Engineer: How does a small helical binder cover a patch of oily side chains while satisfying the acids and exposed backbone around it? That is the problem at this site on a Uma2 family endonuclease from Actinomycetes.

The target sequence: MENTRARSVDCVTNSNRSCPKGLAAYEVTSIAMPGDTDDYCTPDLVVLPDSWDTDDEWLADPADVELAVEVISKSEKAHQITGKNGWYGAAGVRTLLVVDPRFGRWALYRDPDAGVYPDPVEGTFGDPLVLPEPLSTAVDTACLPLYG

The starting minibinder: QSESSEEQQEIRLVIYLQIIENMDPKSQPKNLKKLIKRYGFEKVLKNIEKTGFENLIDILLEIKQQ

Computed backbone of the complex, before any changes:
């Protein structure tokens, strides 16, 4: 039963793509704009291959980022939020989760095209949130707190 | 850019714990160790208890015994 692909060995040996790897979550880890290390952003959380643990670099390549998470602060204004989302798209971060505890909302931006995210999947706290590869699971957003 | 109030930190911790809960179980201990390093054992435990992720409590206690 299971995977009947005659090429499962070829997938492992030839592509190295989609092979499971150890992951780690990091705080206070900056992501550089490709081609400009003076232009970087520091998400609240970033998920990277755990080889980052032994990397001497301080700026992550956005191509290595499996998930970036931005938690909107109480005082953030709409233009600041839009600017950060635009930055992540321009940098090529494949998956950005924006969480808004002010209103109990979240938005999942995926797969920027020419530096621009298409419309996100949106929800409120309590709606199922499906993380893409490599996490590939539903997150229970009902447990996320609101600002007091 | 994020606020660093106690409330903001707790919200971030709950979100981070939810991400860890959804990781491959083999990756969970090292990720919890990172949170402990940043926030301290007691704050991480307190927030795991708020979330009800009992499997993470077990892992956290194993880490403490090291």
């Amino acid at each position: 039963m299971e995977n009947t692909r005659a090429r499962s060995v070829d997938c492992v040996t030839n592509s190295n793509r989609s092979c499971p790897k150890g992951l780690a979550a990091y705080e206070v880890t900056s992501i550089a704009m490709p081609g400009d290390t003076d232009d970087y952003c520091t998400p609240d959380l970033v998920v990277l291959p755990d080889s980052w643990d032994t990397d001497d670099e301080w700026l992550a390549d956005p191509a290595d980022v499996e998930l970036a998470v931005e938690v909107i602060s109480k005082s953030e204004k709409a233009h600041q939020i839009t600017g950060k989302n635009g930055w992540y798209g321009a940098a090529g971060v494949r998956t950005l989760l924006v969480v808004d505890p002010r209103f109990g909302r979240w938005a999942l931006y995926r797969d920027p095209d020419a530096g621009v995210y298409p419309d996100p999947v949106e929800g409120t706290f309590g709606d199922p949130l499906v993380l893409p590869e490599p996490l590939s699971t539903a997150v229970d957003t009902a447990c996320l707190p609101l600002y007091g | 850019q994020s606020e660093s109030s106690e409330e903001q930190q707790e919200i971030r911790l709950v979100i981070y714990l939810q991400i860890i809960e959804n990781m491959d179980p083999k990756s969970q201990p090292k990720n919890l160790k990172k949170l402990i390093k940043r926030y301290g054992f007691e704050k991480v435990l307190k927030n795991i208890e708020k979330t009800g992720f009992e499997n993470l409590i077990d892992i956290l206690l194993e880490i403490k015994q090291q």

Analyst: Every structure and binding effect here is computed, not measured. Changes are always in the binder, and the residues they touch are the target's. Each trial builds on the baseline, the best design so far, and only improvements carry forward.

Engineer: First is E7R+V14R, in helix 1. E7 touches target Y147 and hydrogen-bonds to the G148 backbone; V14 rests against L144. True or false: this costs binding.

Analyst: False; predicted binding is about the same. R7 bonds to the backbone of target L146 and R14 to that of C143, perhaps offsetting the contacts given up.

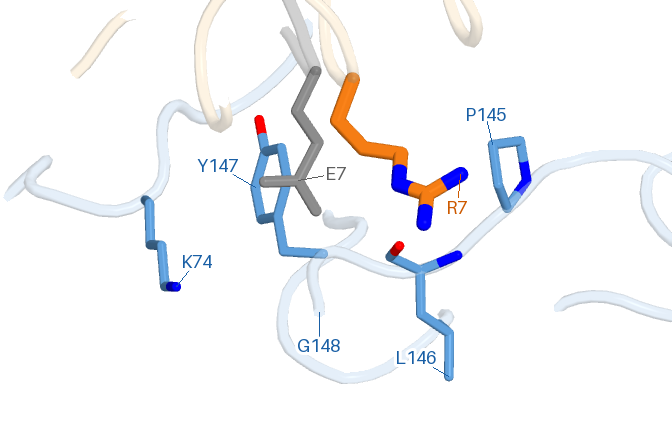
E7R near target P145, L146 and Y147, with the old side chain gray, the new orange and target residues blue. Only one of the repeated predictions is pictured each time, with dashes for its possible hydrogen bonds; only those that persist from model to model count as bonds in the text.

Engineer: In helix 2, S27 grazes target G22 and L23, while N31 bonds to the L23 and A25 backbone. What should S27Q+N31Q do?

Analyst: It is expected to enhance binding, and becomes the baseline. Q27 hydrogen-bonds to target D50, Q31 keeps the A25 bond, and binder R12 gains a salt bridge to D44. Glutamine's reach may help, though neither change is isolated.

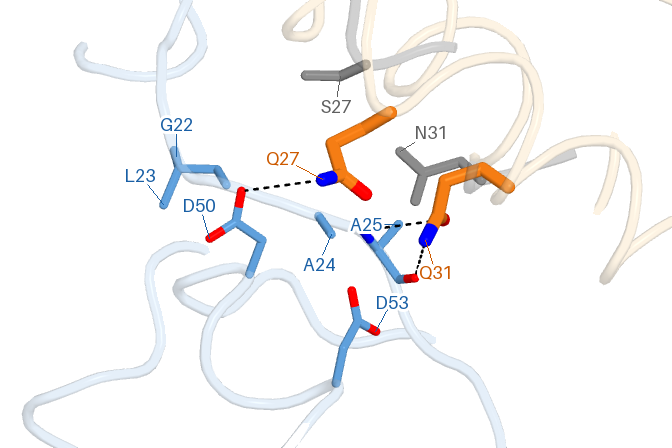
S27Q+N31Q near target L23, A25 and D50.

Engineer: How does D24F+K50R compare with that baseline? Loop residue D24 brushes target P20, and K50, in helix 3, has no steady partner.

Analyst: Binding is likely impaired. F24 meets target G22 and R50 meets C143, but binder I11 and V14 lose contact with L144 and C143, respectively. Peripheral gains may not repay looser central packing.

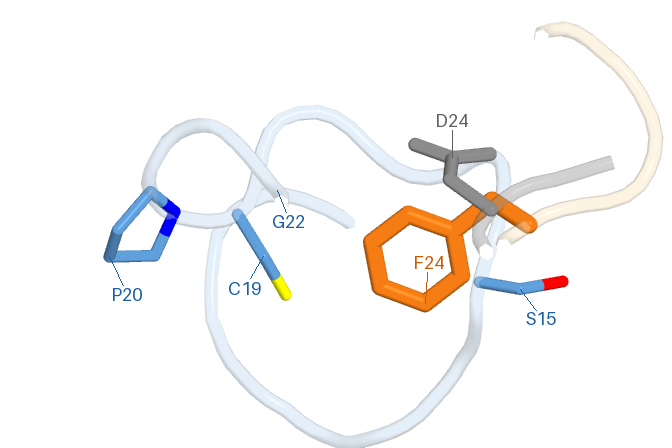
D24F near target P20 and G22.

Engineer: Is D24F+P25K neutral? It replaces the same aspartate, plus a helix 2 proline with no lasting target contact.

Analyst: No, it is predicted to be very detrimental. The binder shifts, with F24 against target L23 and A24 and K25 unengaged. Both trials containing F24 suffer, which suggests the ring suits this loop poorly.

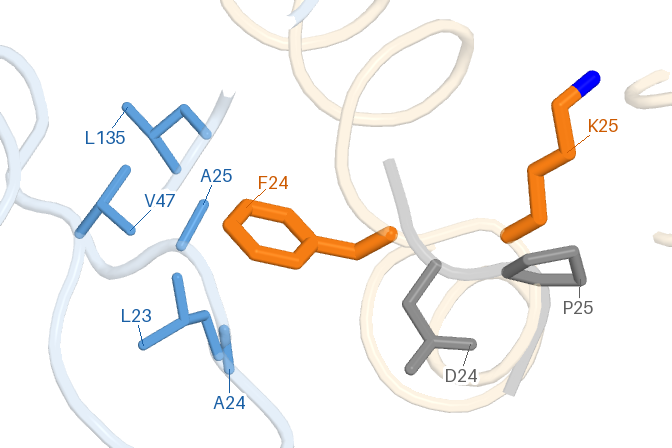
D24F+P25K near target L23 and A24, with the old binder laid onto the new pose.

Engineer: In helix 1, I19 touches target V47; N22 contacts T137 and bonds to the L135 backbone. Does I19W+N22I gain affinity?

Analyst: No, modelled affinity drops sharply. W19 reaches target L45, L67, L131 and L135 as well, but I22 cannot make the side-chain hydrogen bond. That loss or tryptophan's bulk could outweigh the added packing.

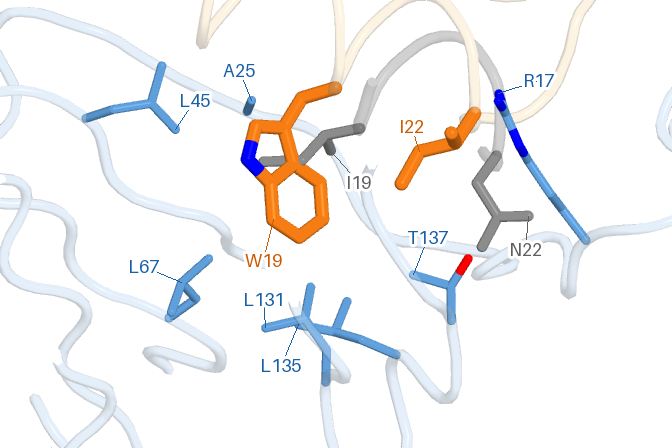
I19W+N22I near target L67, L135 and T137.

Engineer: I15 sits against target V69. Y16 touches A25, E27 and L45, bonding to the A25 backbone. Is binding diminished with I15K+Y16V?

Analyst: Yes, greatly, in the prediction, and the binder cannot be placed reliably. Burying a charge among oily residues while removing a large ring is a plausible cause.

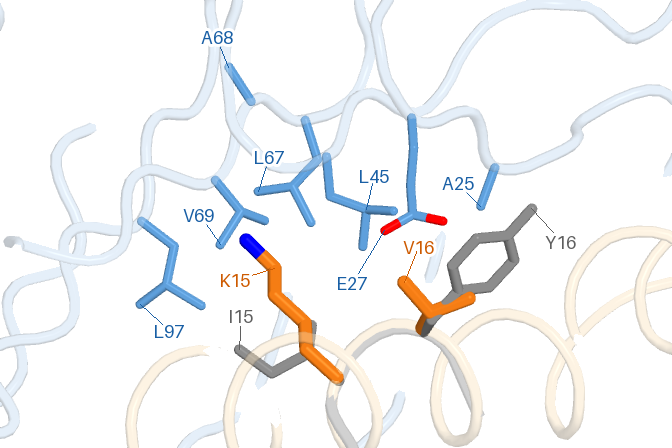
I15K+Y16V laid onto the earlier pose, near target A25, L45 and V69.

Engineer: Y16 and Q31 both bond to the backbone of target A25. True or false: Y16F+Q31E costs binding.

Analyst: True, computed binding falls. F16 keeps the ring's packing and E31 touches target A24, but both hydrogen bonds disappear, as does the bridge from binder R12 to D44. Packing alone seems a poor substitute.

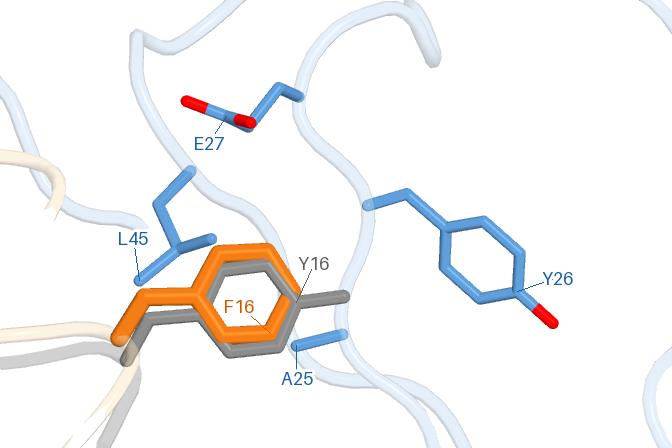
Y16F near target A25, E27 and L45.

Engineer: What is expected of E7A+R12Q? E7 now lies against target P145 and Y147, and R12 forms salt bridges with E27 and D44.

Analyst: It is expected to diminish binding. A7 retains only Y147. Q12 hydrogen-bonds to E27 and touches D44, but a neutral amide probably complements these acids less well than arginine.

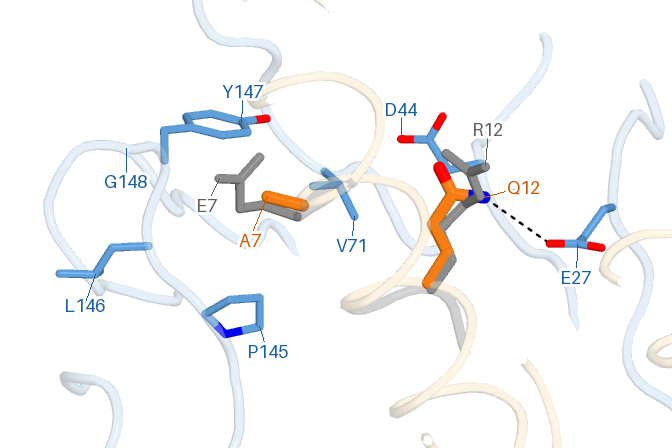
E7A+R12Q near target E27, D44 and Y147.

Engineer: E7N+R38M alters the same glutamate and a helix 2 arginine that pairs with target E27. How does it compare?

Analyst: Binding is likely much impaired. N7 loses target P145, and M38 still touches E27 but cannot form a salt bridge. Removing a positive partner from that acid may contribute.

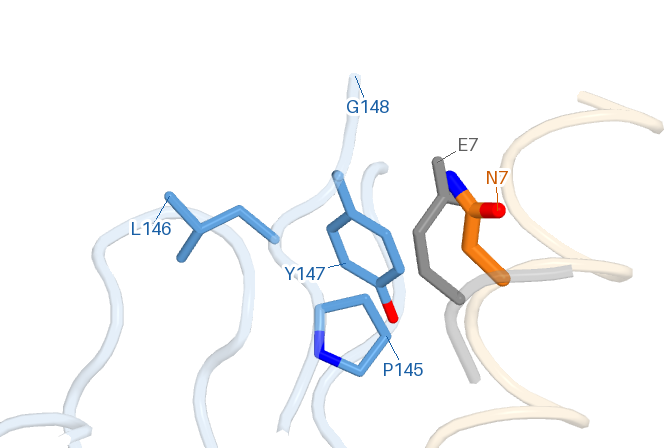
E7N near target P145 and Y147.

Engineer: Is I15F+Y39F neutral? I15 contacts target V69, and Y39, in helix 2, hydrogen-bonds to E27.

Analyst: No, it is predicted to be detrimental. F15 trades V69 for other hydrophobic target residues, including L97, V99 and L144, while F39 lacks the hydroxyl that bonds to E27. Either the extra bulk or the missing bond could be responsible.

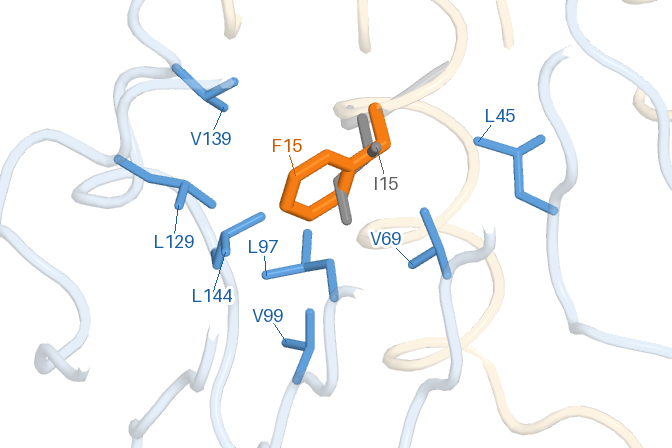
I15F near target V69, L97, V99 and L144.

Engineer: Does P25N+Q31E raise affinity? P25 has no regular partner, and Q31 bonds to the target's A25 backbone.

Analyst: No, modelled affinity is essentially unchanged. N25 stays unengaged; E31 touches target A24 and this time retains a bond to A25. Tolerance of Q31E here suggests that losing the Y16 hydroxyl matters in Y16F+Q31E.

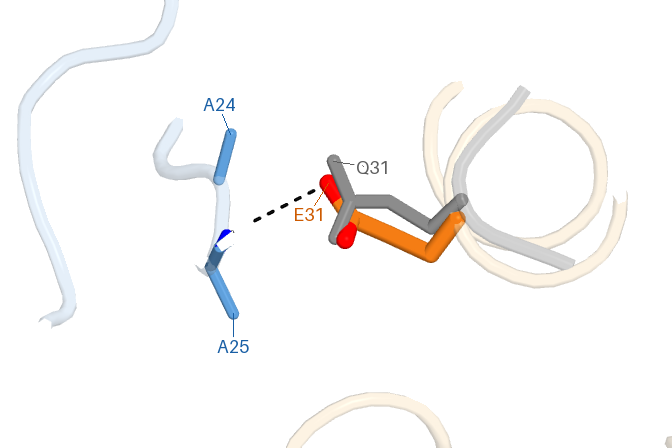
Q31E near target A24 and A25.

Engineer: M23S+P25K replaces that proline and a loop methionine resting on target A24. Is binding diminished?

Analyst: No, predicted binding is enhanced, making this the baseline. S23 only grazes target L23, and K25 has no steady contact. Binder I19 gains L135, while Q31 loses its A25 bond. A smaller loop residue might let helix 1 settle, but the contacts offer no clear explanation.

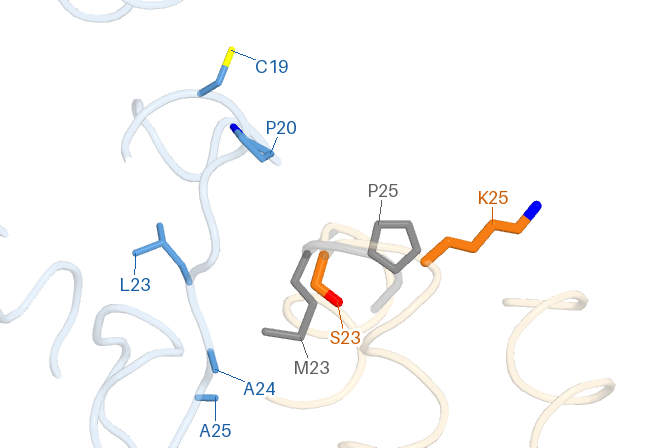
M23S+P25K near target L23 and A24.

Engineer: I19 now touches target A25, V47 and L135; T51, in helix 3, has no stable contact. True or false: I19L+T51L costs binding.

Analyst: True, by prediction. L19 keeps A25 but exchanges V47 and L135 for L67, and L51 merely brushes C143. Isoleucine's branching may fit this hollow better.

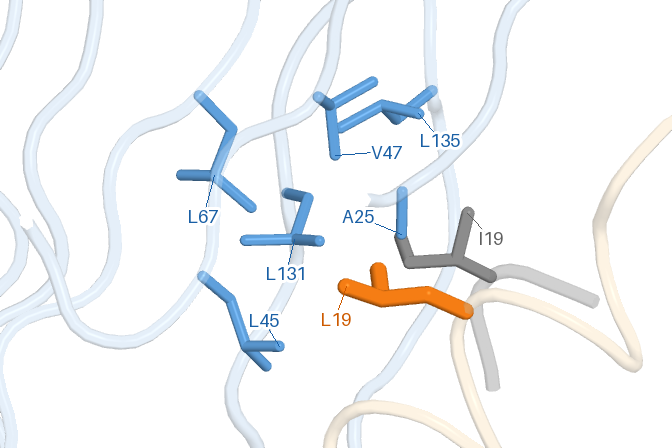
I19L near target V47, L67 and L135.

Engineer: What about V14I+Q31I? V14 lies against target C143 and L144, while Q31 skims A24 and A25.

Analyst: It is expected to diminish binding greatly. I14 keeps the same partners, I31 has no steady one, and binder I11 loses target V99. Added bulk might nudge helix 1, but arginine at 14 is tolerated in the first trial, so size alone cannot explain it.

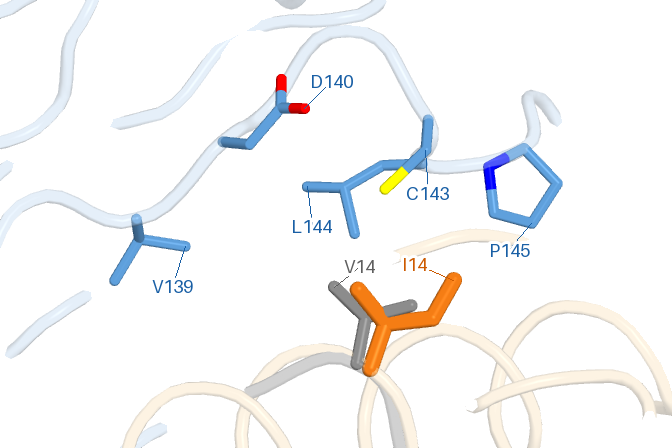
V14I near target C143 and L144.

Engineer: How does I19V+R38Y compare with the baseline, where I19 touches target A25, V47 and L135 and R38 pairs with E27?

Analyst: Binding is likely impaired. The shorter V19 gains A24 but loses L135, and Y38 hardly reaches E27. Reduced reach and the missing salt bridge are both plausible causes.

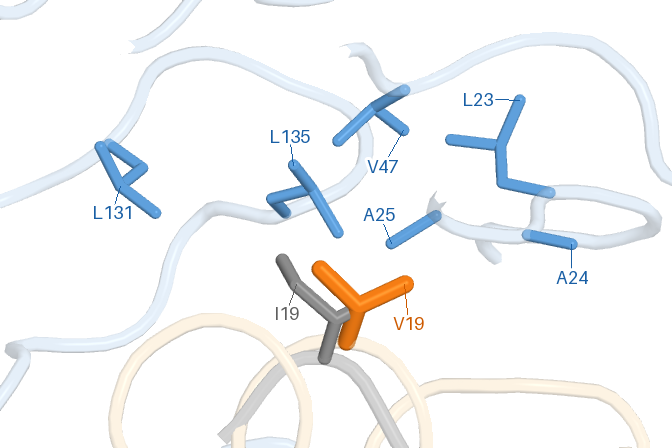
I19V near target A24, V47 and L135.

Engineer: Is E7L+L35R neutral? E7 contacts target P145 and Y147; L35, in helix 2, lightly touches E27.

Analyst: No, it is computed to be strongly detrimental, although L7 adds target P101 and L146 and R35 forms a salt bridge with E27. Binder Y16 and Q18 lose their bonds to A25 and T137, so the new contacts may come at the expense of existing ones.

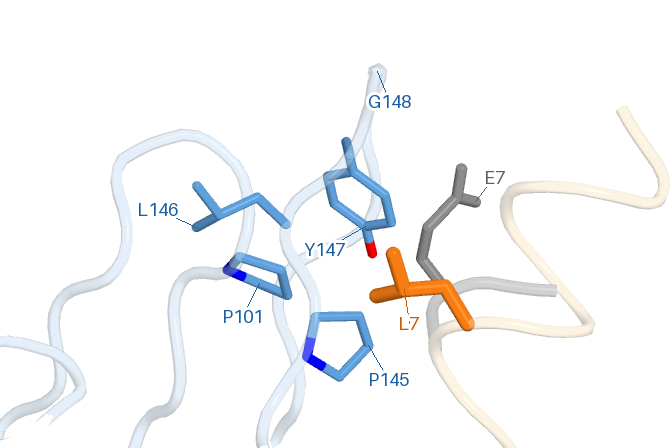
E7L near target P101, L146 and Y147.

Engineer: E7V+Q8Y changes that glutamate and its neighbor, which touches target V71, S73 and Y147 and bonds to the V71 backbone. Does affinity improve?

Analyst: No, predicted affinity falls steeply. V7 adds target L146. Y8 bonds to D44 but gives up the V71 bond, S73 and Y147. The rigid ring may fit less well than glutamine, though E7V could share the blame.

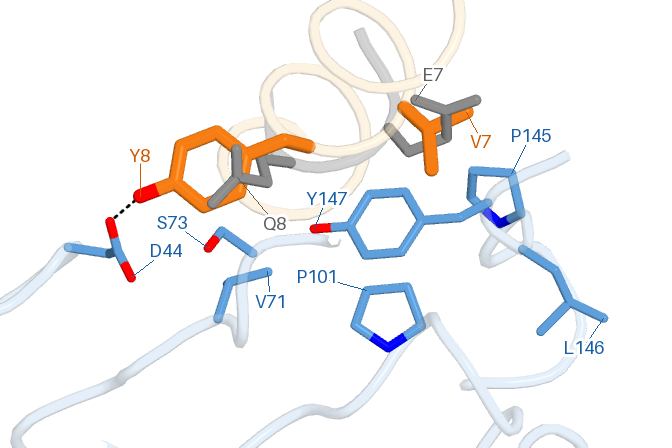
E7V+Q8Y near target D44, V71 and Y147.

Engineer: Which design is best overall?

Analyst: The one carrying M23S+P25K+S27Q+N31Q. It is predicted to bind far better than the start, with a confidently modelled interface.

Its sequence: QSESSEEQQEIRLVIYLQIIENSDKKQQPKQLKKLIKRYGFEKVLKNIEKTGFENLIDILLEIKQQ

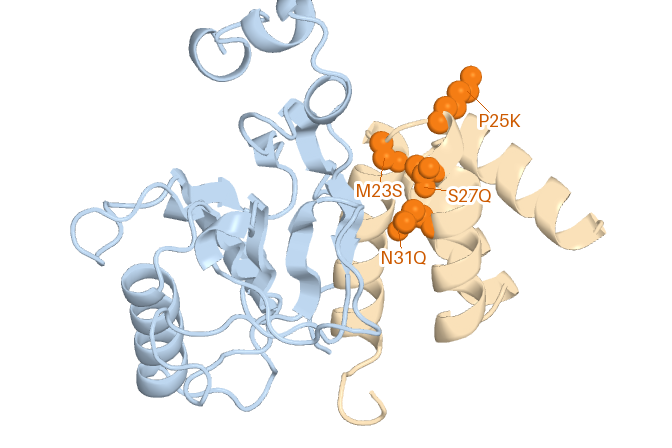
The final complex, with the target pale blue, the binder pale orange and the changed side chains as orange spheres.

Engineer: What does this target want from a binder?

Analyst: The predictions favor medium-sized aliphatic side chains along helix 1: I11 against target V71, V99 and P101, V14 against C143 and L144, I15 against L45 and V69, and I19 against A25, V47 and L135. Around them, they favor hydrogen bonds from binder Q8, Y16 and N22 to the target backbone, and from Q18 to T137. Target E27 and D44 appear to want positive partners, supplied by binder R12 and R38, with the Y39 hydroxyl also meeting E27.

At the binder's edge, the favored combination is serine at 23, lysine at 25 and glutamines at 27 and 31. Since changes come in pairs, individual preferences remain inferences. Still, the predictions argue against aromatic bulk at 15, 19 or 24, a charge at 15, neutral replacements for R12 or R38, and extra packing bought by giving up established hydrogen bonds.